Client: This site on a non-specific protein-tyrosine kinase from Cohnella mixes greasy side chains, a strand's backbone hydrogen-bonding groups and a charged helix. How does a 63-residue minibinder satisfy all three?

Target: MANKEKEPRKAFVNGCLASYHNPFSNIAEQYREIRNNIGFAAGGPCRSIAVTSPSDGDGKSTAAVNLAISLTQRGERVLIIDANIRKPMLHYLFEAPLSPGMTEVLVGHSVPSDAIQPTGIENLSLLPGGALLHGATDMTDSQAMNRLLEQAGESFDVLVMDCPSILESSDACSLASKCDGVVLMVSGGRTQRKKALQSKKALDFGKAKLLGVVLNRNKKYAF

Starting binder: EDFKEELKEAKEEIKKAFKDYDKDIIELIMELLEDSAKKNNPKGLFYFFPKKISDDILMIIIV

Modelled complex:
Amino acid sequence: MANKEKEPRKAFVNGCLASYHNPFSNIAEQYREIRNNIGFAAGGPCRSIAVTSPSDGDGKSTAAVNLAISLTQRGERVLIIDANIRKPMLHYLFEAPLSPGMTEVLVGHSVPSDAIQPTGIENLSLLPGGALLHGATDMTDSQAMNRLLEQAGESFDVLVMDCPSILESSDACSLASKCDGVVLMVSGGRTQRKKALQSKKALDFGKAKLLGVVLNRNKKYAF
Amino acid sequence: EDFKEELKEAKEEIKKAFKDYDKDIIELIMELLEDSAKKNNPKGLFYFFPKKISDDILMIIIV
Repeated sequence: MANKEKEPRKAFVNGCLASYHNPFSNIAEQYREIRNNIGFAAGGPCRSIAVTSPSDGDGKSTAAVNLAISLTQRGERVLIIDANIRKPMLHYLFEAPLSPGMTEVLVGHSVPSDAIQPTGIENLSLLPGGALLHGATDMTDSQAMNRLLEQAGESFDVLVMDCPSILESSDACSLASKCDGVVLMVSGGRTQRKKALQSKKALDFGKAKLLGVVLNRNKKYAF
Repeated sequence: EDFKEELKEAKEEIKKAFKDYDKDIIELIMELLEDSAKKNNPKGLFYFFPKKISDDILMIIIV
């Protein structure tokens, strides 16, 4: 009898998906509260939410995933979009294929319905980042991106976009500005005051609607 | 003017409410408040709500 040990990666994945695996945990409840606060901040319909951070490793992707799961727990059909196309990670988290994904849709090699796939979580679908294709990064500030978001909005109640970090990617603010609202994740316990303010100024310049800033001291499972 | 007085009062309220937090975090909250206040200039009230969600998580709601 061979009982293969769970890889450290599986424990990390389960920790990142805490709202699904442990829906009554304090962590899951905290993301439901963040979800509710976003609704309050929006003051009206908010059908697309960008989640970003000043820097890589500040917990934006973990927050995007748990926010998306929390939205499904309110009965909404949710699409989570891996818009971090230079370093896509959500396909690893959901054990899904990387391609076809957002890059293939943006360059016209695939349609959204062929790229959107199940996650194994009820009411949650994934658009993975896709293969890194020549020219796809320039199309994040284009009508192709607008059409993708419009088409996805016809099939889903809420879109959650996991955006690249603002200070390390030139396309983060253009992606965020295409959503109805933005949540900025800031790692707590370290001094990131200047980076958070630089990020807010970049979002303001791009005319993104910043709904809130989440300072999170808990770095366990953050990416 | 009245706007500057409202901002000063909001800063004092935040200092009092979050005095147990790291000084760098308090300074971040203050600078986010000031930047938000510049965008909401003479139409009146600030829409800036720091909310403690847990010991590890603070959410600043911007309306």

Consultant: It begins by pairing a strand with the target's V213 and L215, and laying its second helix along the target's R193 to D204. Every structure and binding effect here is a model's prediction, not an experimental finding.

Client: What does L32R+D56S do?

Consultant: It is predicted to be deleterious, with no reliable binding pose. Binder L32 rests against the target's K200 and V213, where arginine would set like charges together. Binder D56 bonds to target R217 backbone to backbone, which serine could also do.

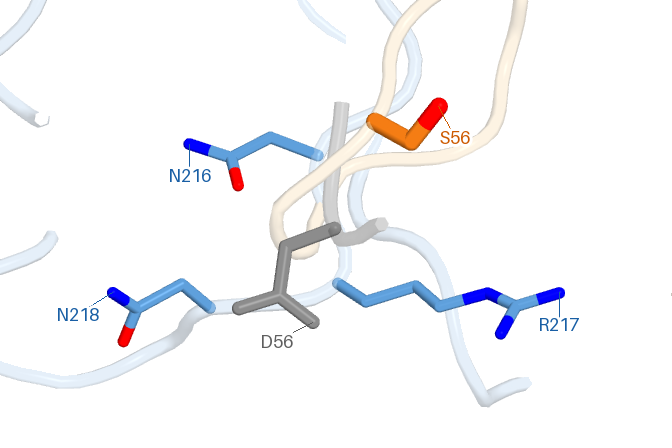
D56S overlaid on the earlier pose near target N216, R217 and N218, with the old side chain gray, the new orange and target residues blue. Here and below, any dashes link polar atoms that lie close in one sampled model; some don't hold up in repeat predictions, and the text doesn't count them.

Client: And D24K+D56Y?

Consultant: Deleterious, the prediction says, and the pose is uncertain. Binder D24 only grazes target R193, but lysine there could repel it, while tyrosine may crowd the loop beside target R217.

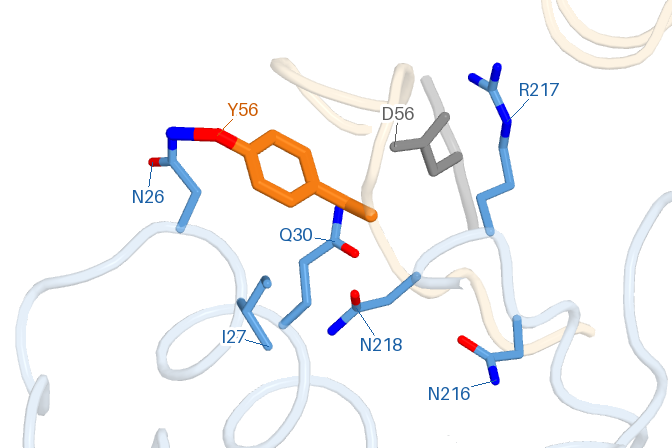
D56Y near target Q30, R217 and N218.

Client: What about Y21F+D35E?

Consultant: This is predicted to be neutral, so the working design stays. Phenylalanine keeps tyrosine's contact with target R217 and adds L215. Glutamate retains the salt bridge to target K200 but no longer lies against it.

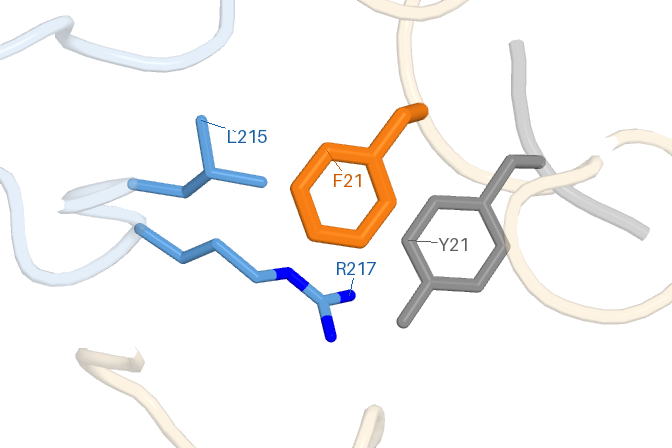
Y21F beside target L215 and R217.

Client: How does D35R+D56N fare?

Consultant: The predicted effect is deleterious, with no dependable pose. Arginine would turn binder D35's attraction to target K200 into repulsion. Asparagine also removes the charge near target R217, so either change could be responsible.

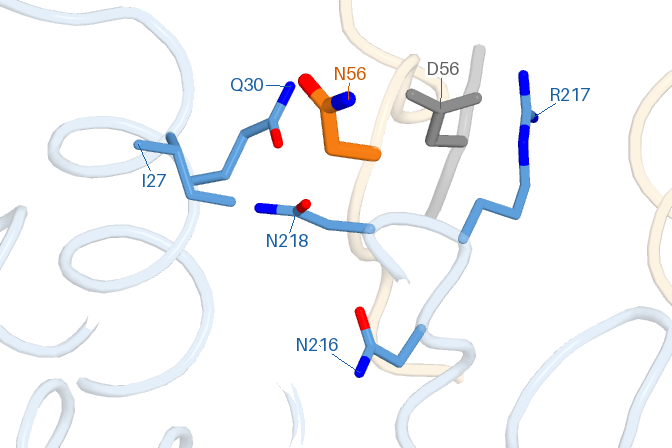
D56N near target Q30, R217 and N218.

Client: And L28K+E31Q?

Consultant: They are predicted to be deleterious, leaving the binder's placement unclear. Binder L28 covers the target's A196, L197 and L215, probably a costly place to bury lysine. Glutamine cannot keep binder E31's salt bridge to target R193.

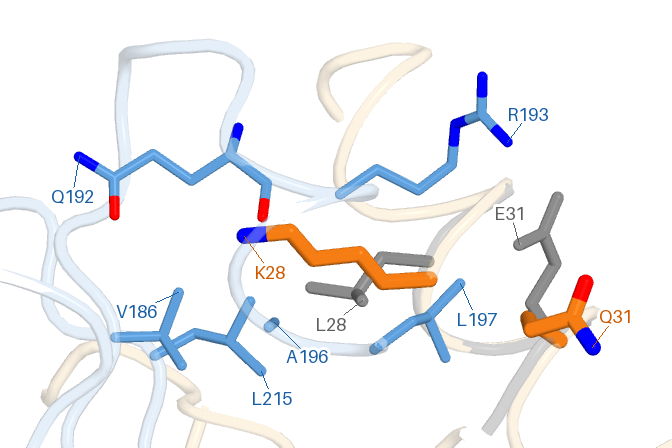
L28K+E31Q overlaid on the earlier pose near target R193, A196, L197 and L215.

Client: What happens with E31D+L32A?

Consultant: A deleterious effect is predicted, without a trustworthy pose. Aspartate keeps the charge facing target R193 on a shorter arm, while alanine may leave a gap over target K200 and V213.

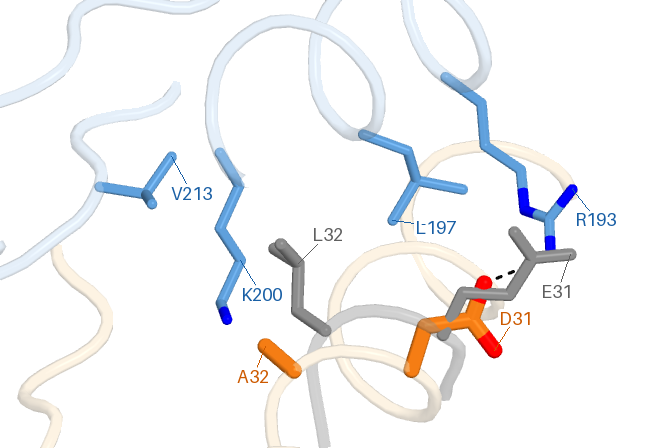
E31D+L32A near target R193, L197, K200 and V213.

Client: And S54Q+M59Y?

Consultant: The prediction is neutral, and neither is kept. Binder position 54 trades a hydrogen bond to target Q30 for contact with N26. Methionine nestles against target I34, N37 and V214, whereas tyrosine instead makes a backbone bond to L215, suggesting that the strand slips.

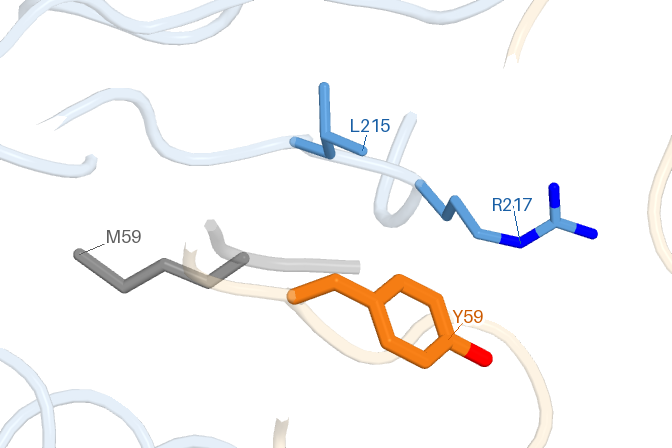
M59Y near target L215 and R217, with the old binder overlaid on the new pose.

Client: What about L32I+I60K?

Consultant: That pair is predicted to be deleterious, and no convincing pose emerges. Lysine puts a charge where binder I60 meets target L215. Isoleucine's branching may also fit less well than leucine against target K200 and V213.

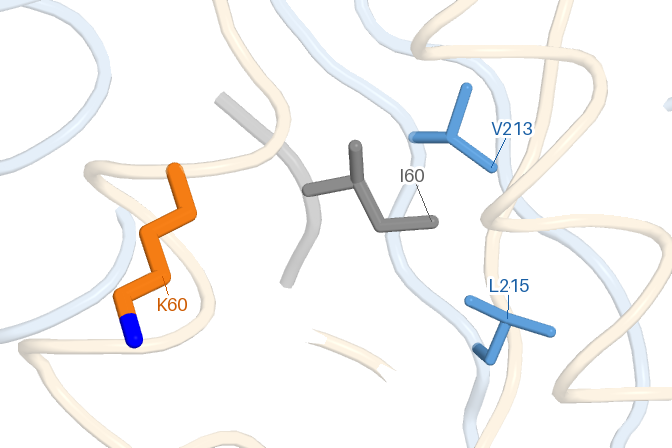
I60K overlaid on the earlier pose beside target V213 and L215.

Client: And D24E+E31D?

Consultant: This step is predicted to be beneficial and becomes the working design. Binder E24 still only brushes target R193. Binder D31 keeps the salt bridge and lies against R193 instead of L197, while binder D35 gains contact with target L197 and a bridge to K201. The helix may seat better, which would point to L32A as the earlier trouble with E31D+L32A.

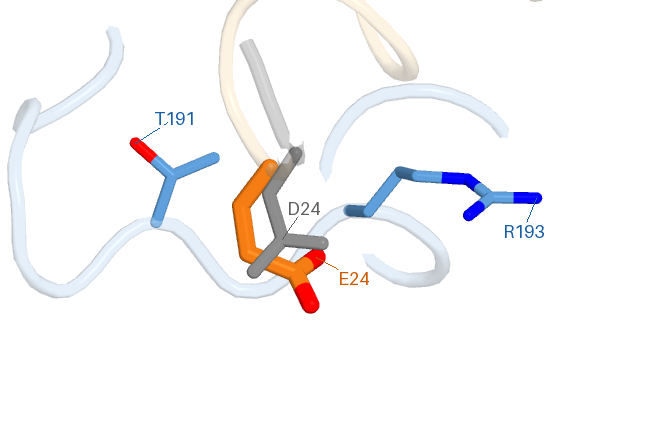
D24E near target T191 and R193.

Client: How about L32D+D56Y?

Consultant: It is predicted to be strongly deleterious, with no credible pose. Aspartate replaces leucine's greasy contact with target V213, probably at a high price in lost hydration. Tyrosine may again disturb the loop at target R217.

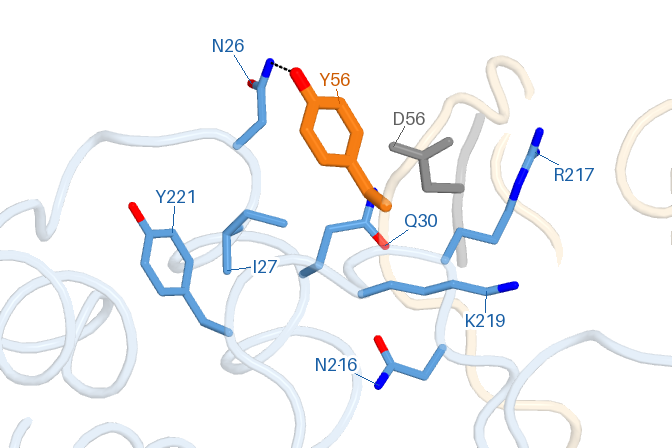
D56Y near target Q30, N216 and R217.

Client: What does E27F+L28I do?

Consultant: The predicted effect is beneficial, and both are carried forward. Phenylalanine gives up a salt bridge but stays against target R193, and aromatic rings suit arginine's flat end. Binder position 28 keeps target R193 and A196, exchanging L215 for V186 and T191. Binder F18 now reaches target L215, and binder E24 bonds to target R193's backbone. The credit cannot be divided.

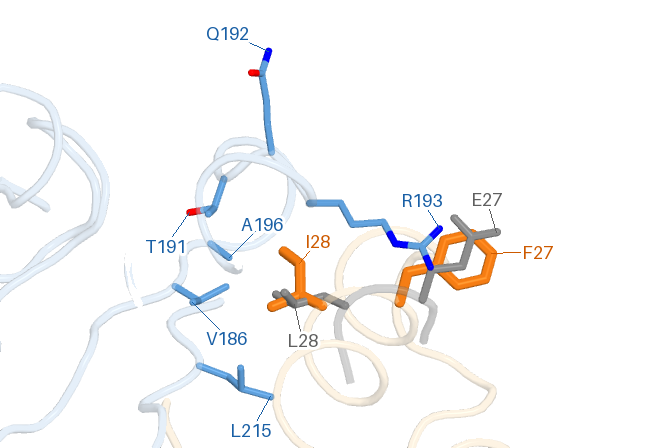
E27F+L28I near target V186, T191, R193 and A196.

Client: And I29L+I62F?

Consultant: They are predicted to be neutral and are left out. Binder position 29 touches target L215 either way. Phenylalanine meets target V213 but loses isoleucine's backbone bond to L211, perhaps an even trade.

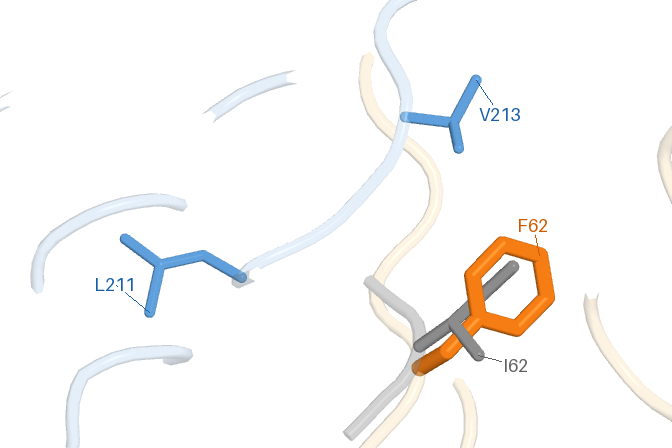
I62F beside target L211 and V213.

Client: What about L58I+I62F?

Consultant: This comes out as deleterious in the prediction. Binder position 58 keeps its bond and contact with target L215, and phenylalanine adds target L210 and V213. However, binder F46 and I61 leave target F40, and binder D56 loses a backbone bond to target N218, so the strand may sit less well.

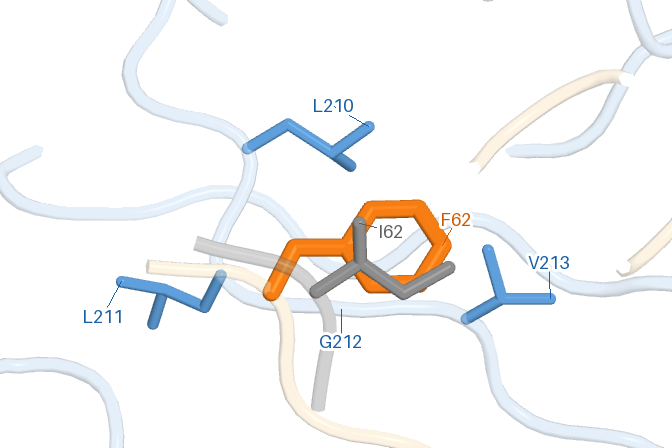
I62F near target L210, L211, G212 and V213.

Client: And D22R+I60L?

Consultant: The pair is predicted to be deleterious. Arginine turns a glancing approach to target G189 into a real contact, and leucine keeps isoleucine's links to target V213 and L215. These contacts do not explain the loss.

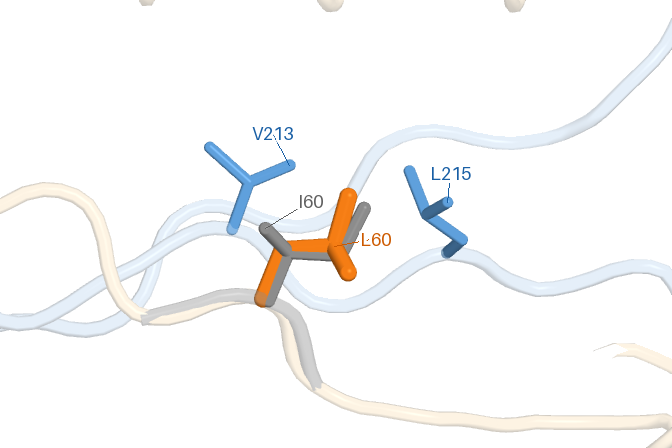
I60L beside target V213 and L215.

Client: How does I25L+S36Q fare?

Consultant: A beneficial effect is predicted, so both join the working design. Leucine stays on target G188 but leaves L215. Serine scarcely reaches target K200, whereas the longer glutamine lies along it and forms a hydrogen bond. Binder V63 also gains target L211. Glutamine's reach is a plausible cause, though it is not tested alone.

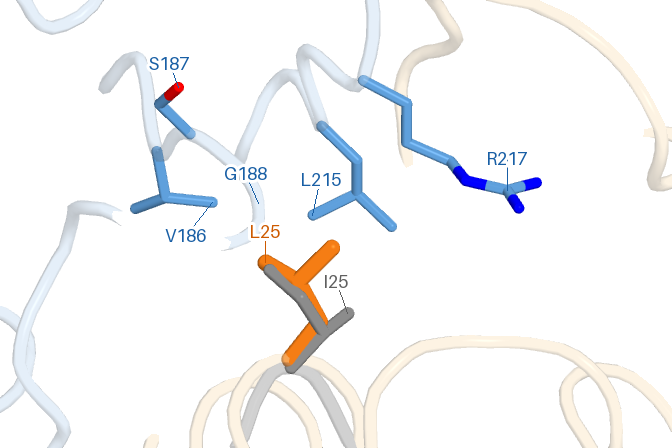
I25L near target G188 and L215.

Client: And P50V+I62F?

Consultant: They are predicted to be deleterious. Neither residue at binder position 50 touches the target steadily, although losing proline may loosen the loop. Phenylalanine spreads over target L210 to V213, but binder F18 leaves target L215 and binder D56 loses its bond to target N218.

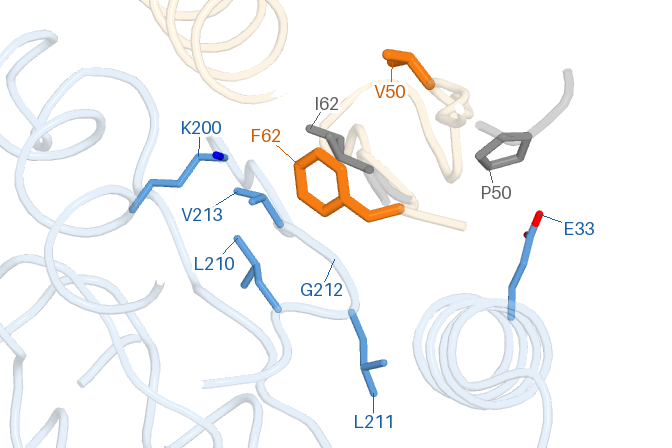
P50V+I62F with target E33, K200 and L210 to V213.

Client: What does I29L+I62F do on this working design?

Consultant: Here the predicted effect is deleterious. Binder position 29 now only skims target L215. Phenylalanine gains target K200, L210, G212 and V213, but binder F18, D56 and V63 lose their links to target L215, N218 and L211, respectively. A pair that is neutral in one setting can evidently cost something in another.

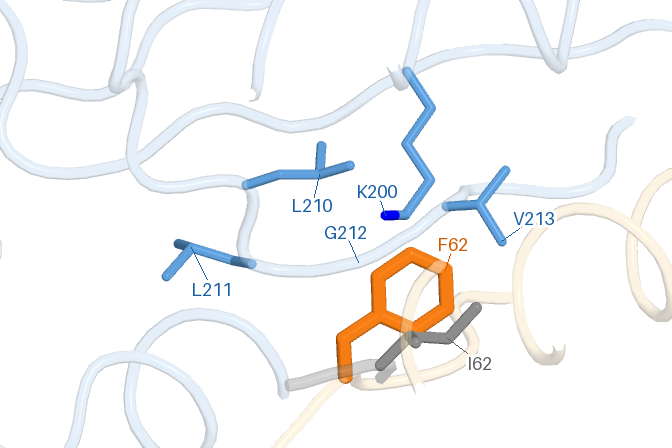
I62F near target K200 and L210 to V213.

Client: And Y21Q+I60V?

Consultant: This is predicted to be deleterious. Glutamine loses tyrosine's hold on target L215 and R217, while valine keeps isoleucine's links to target V213 and L215. The missing ring is the likelier cause, since phenylalanine is tolerated there, but the smaller valine may contribute.

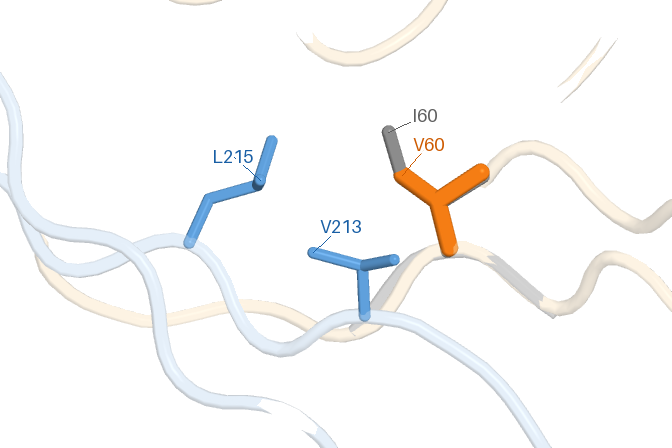
I60V beside target V213 and L215.

Client: Which design is best overall?

Consultant: The one carrying D24E+I25L+E27F+L28I+E31D+S36Q. It is predicted to bind far better than the start, with a confidently modelled interface.

Final binder: EDFKEELKEAKEEIKKAFKDYDKELIFIIMDLLEDQAKKNNPKGLFYFFPKKISDDILMIIIV

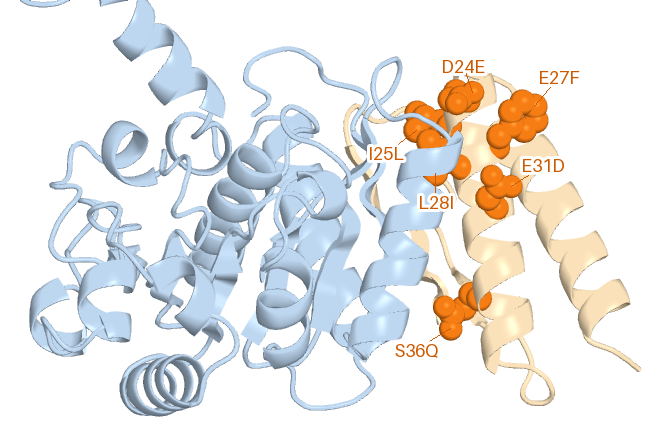
The final complex, with the target pale blue, the binder pale orange and the changed side chains as orange spheres.

Client: So what does this target want?

Consultant: The predictions favor backbone pairing from binder D56, L58, I60 and I62 to target R217, L215, V213 and L211, respectively. Hydrophobic binder I57, M59 and I61 cover the target's helical face from I27 to A41, while binder F18, I29 and a ring at 21 gather around target L215.

Along the binder's helix, they favor greasy I28 and L32, with E24, F27 and D31 surrounding target R193. Acidic binder D35 meets target K200 and K201, binder Q36 hydrogen-bonds to K200, and binder K39 pairs with target D204.

They disfavor charges at binder positions 28, 32 and 60, and positive residues facing target R193 or K200. Every step replacing binder L32, D56 or I60 is predicted to be deleterious, and phenylalanine at 62 never brings a predicted gain despite its extra contacts. Because all changes come in pairs, these preferences for single positions remain inferences.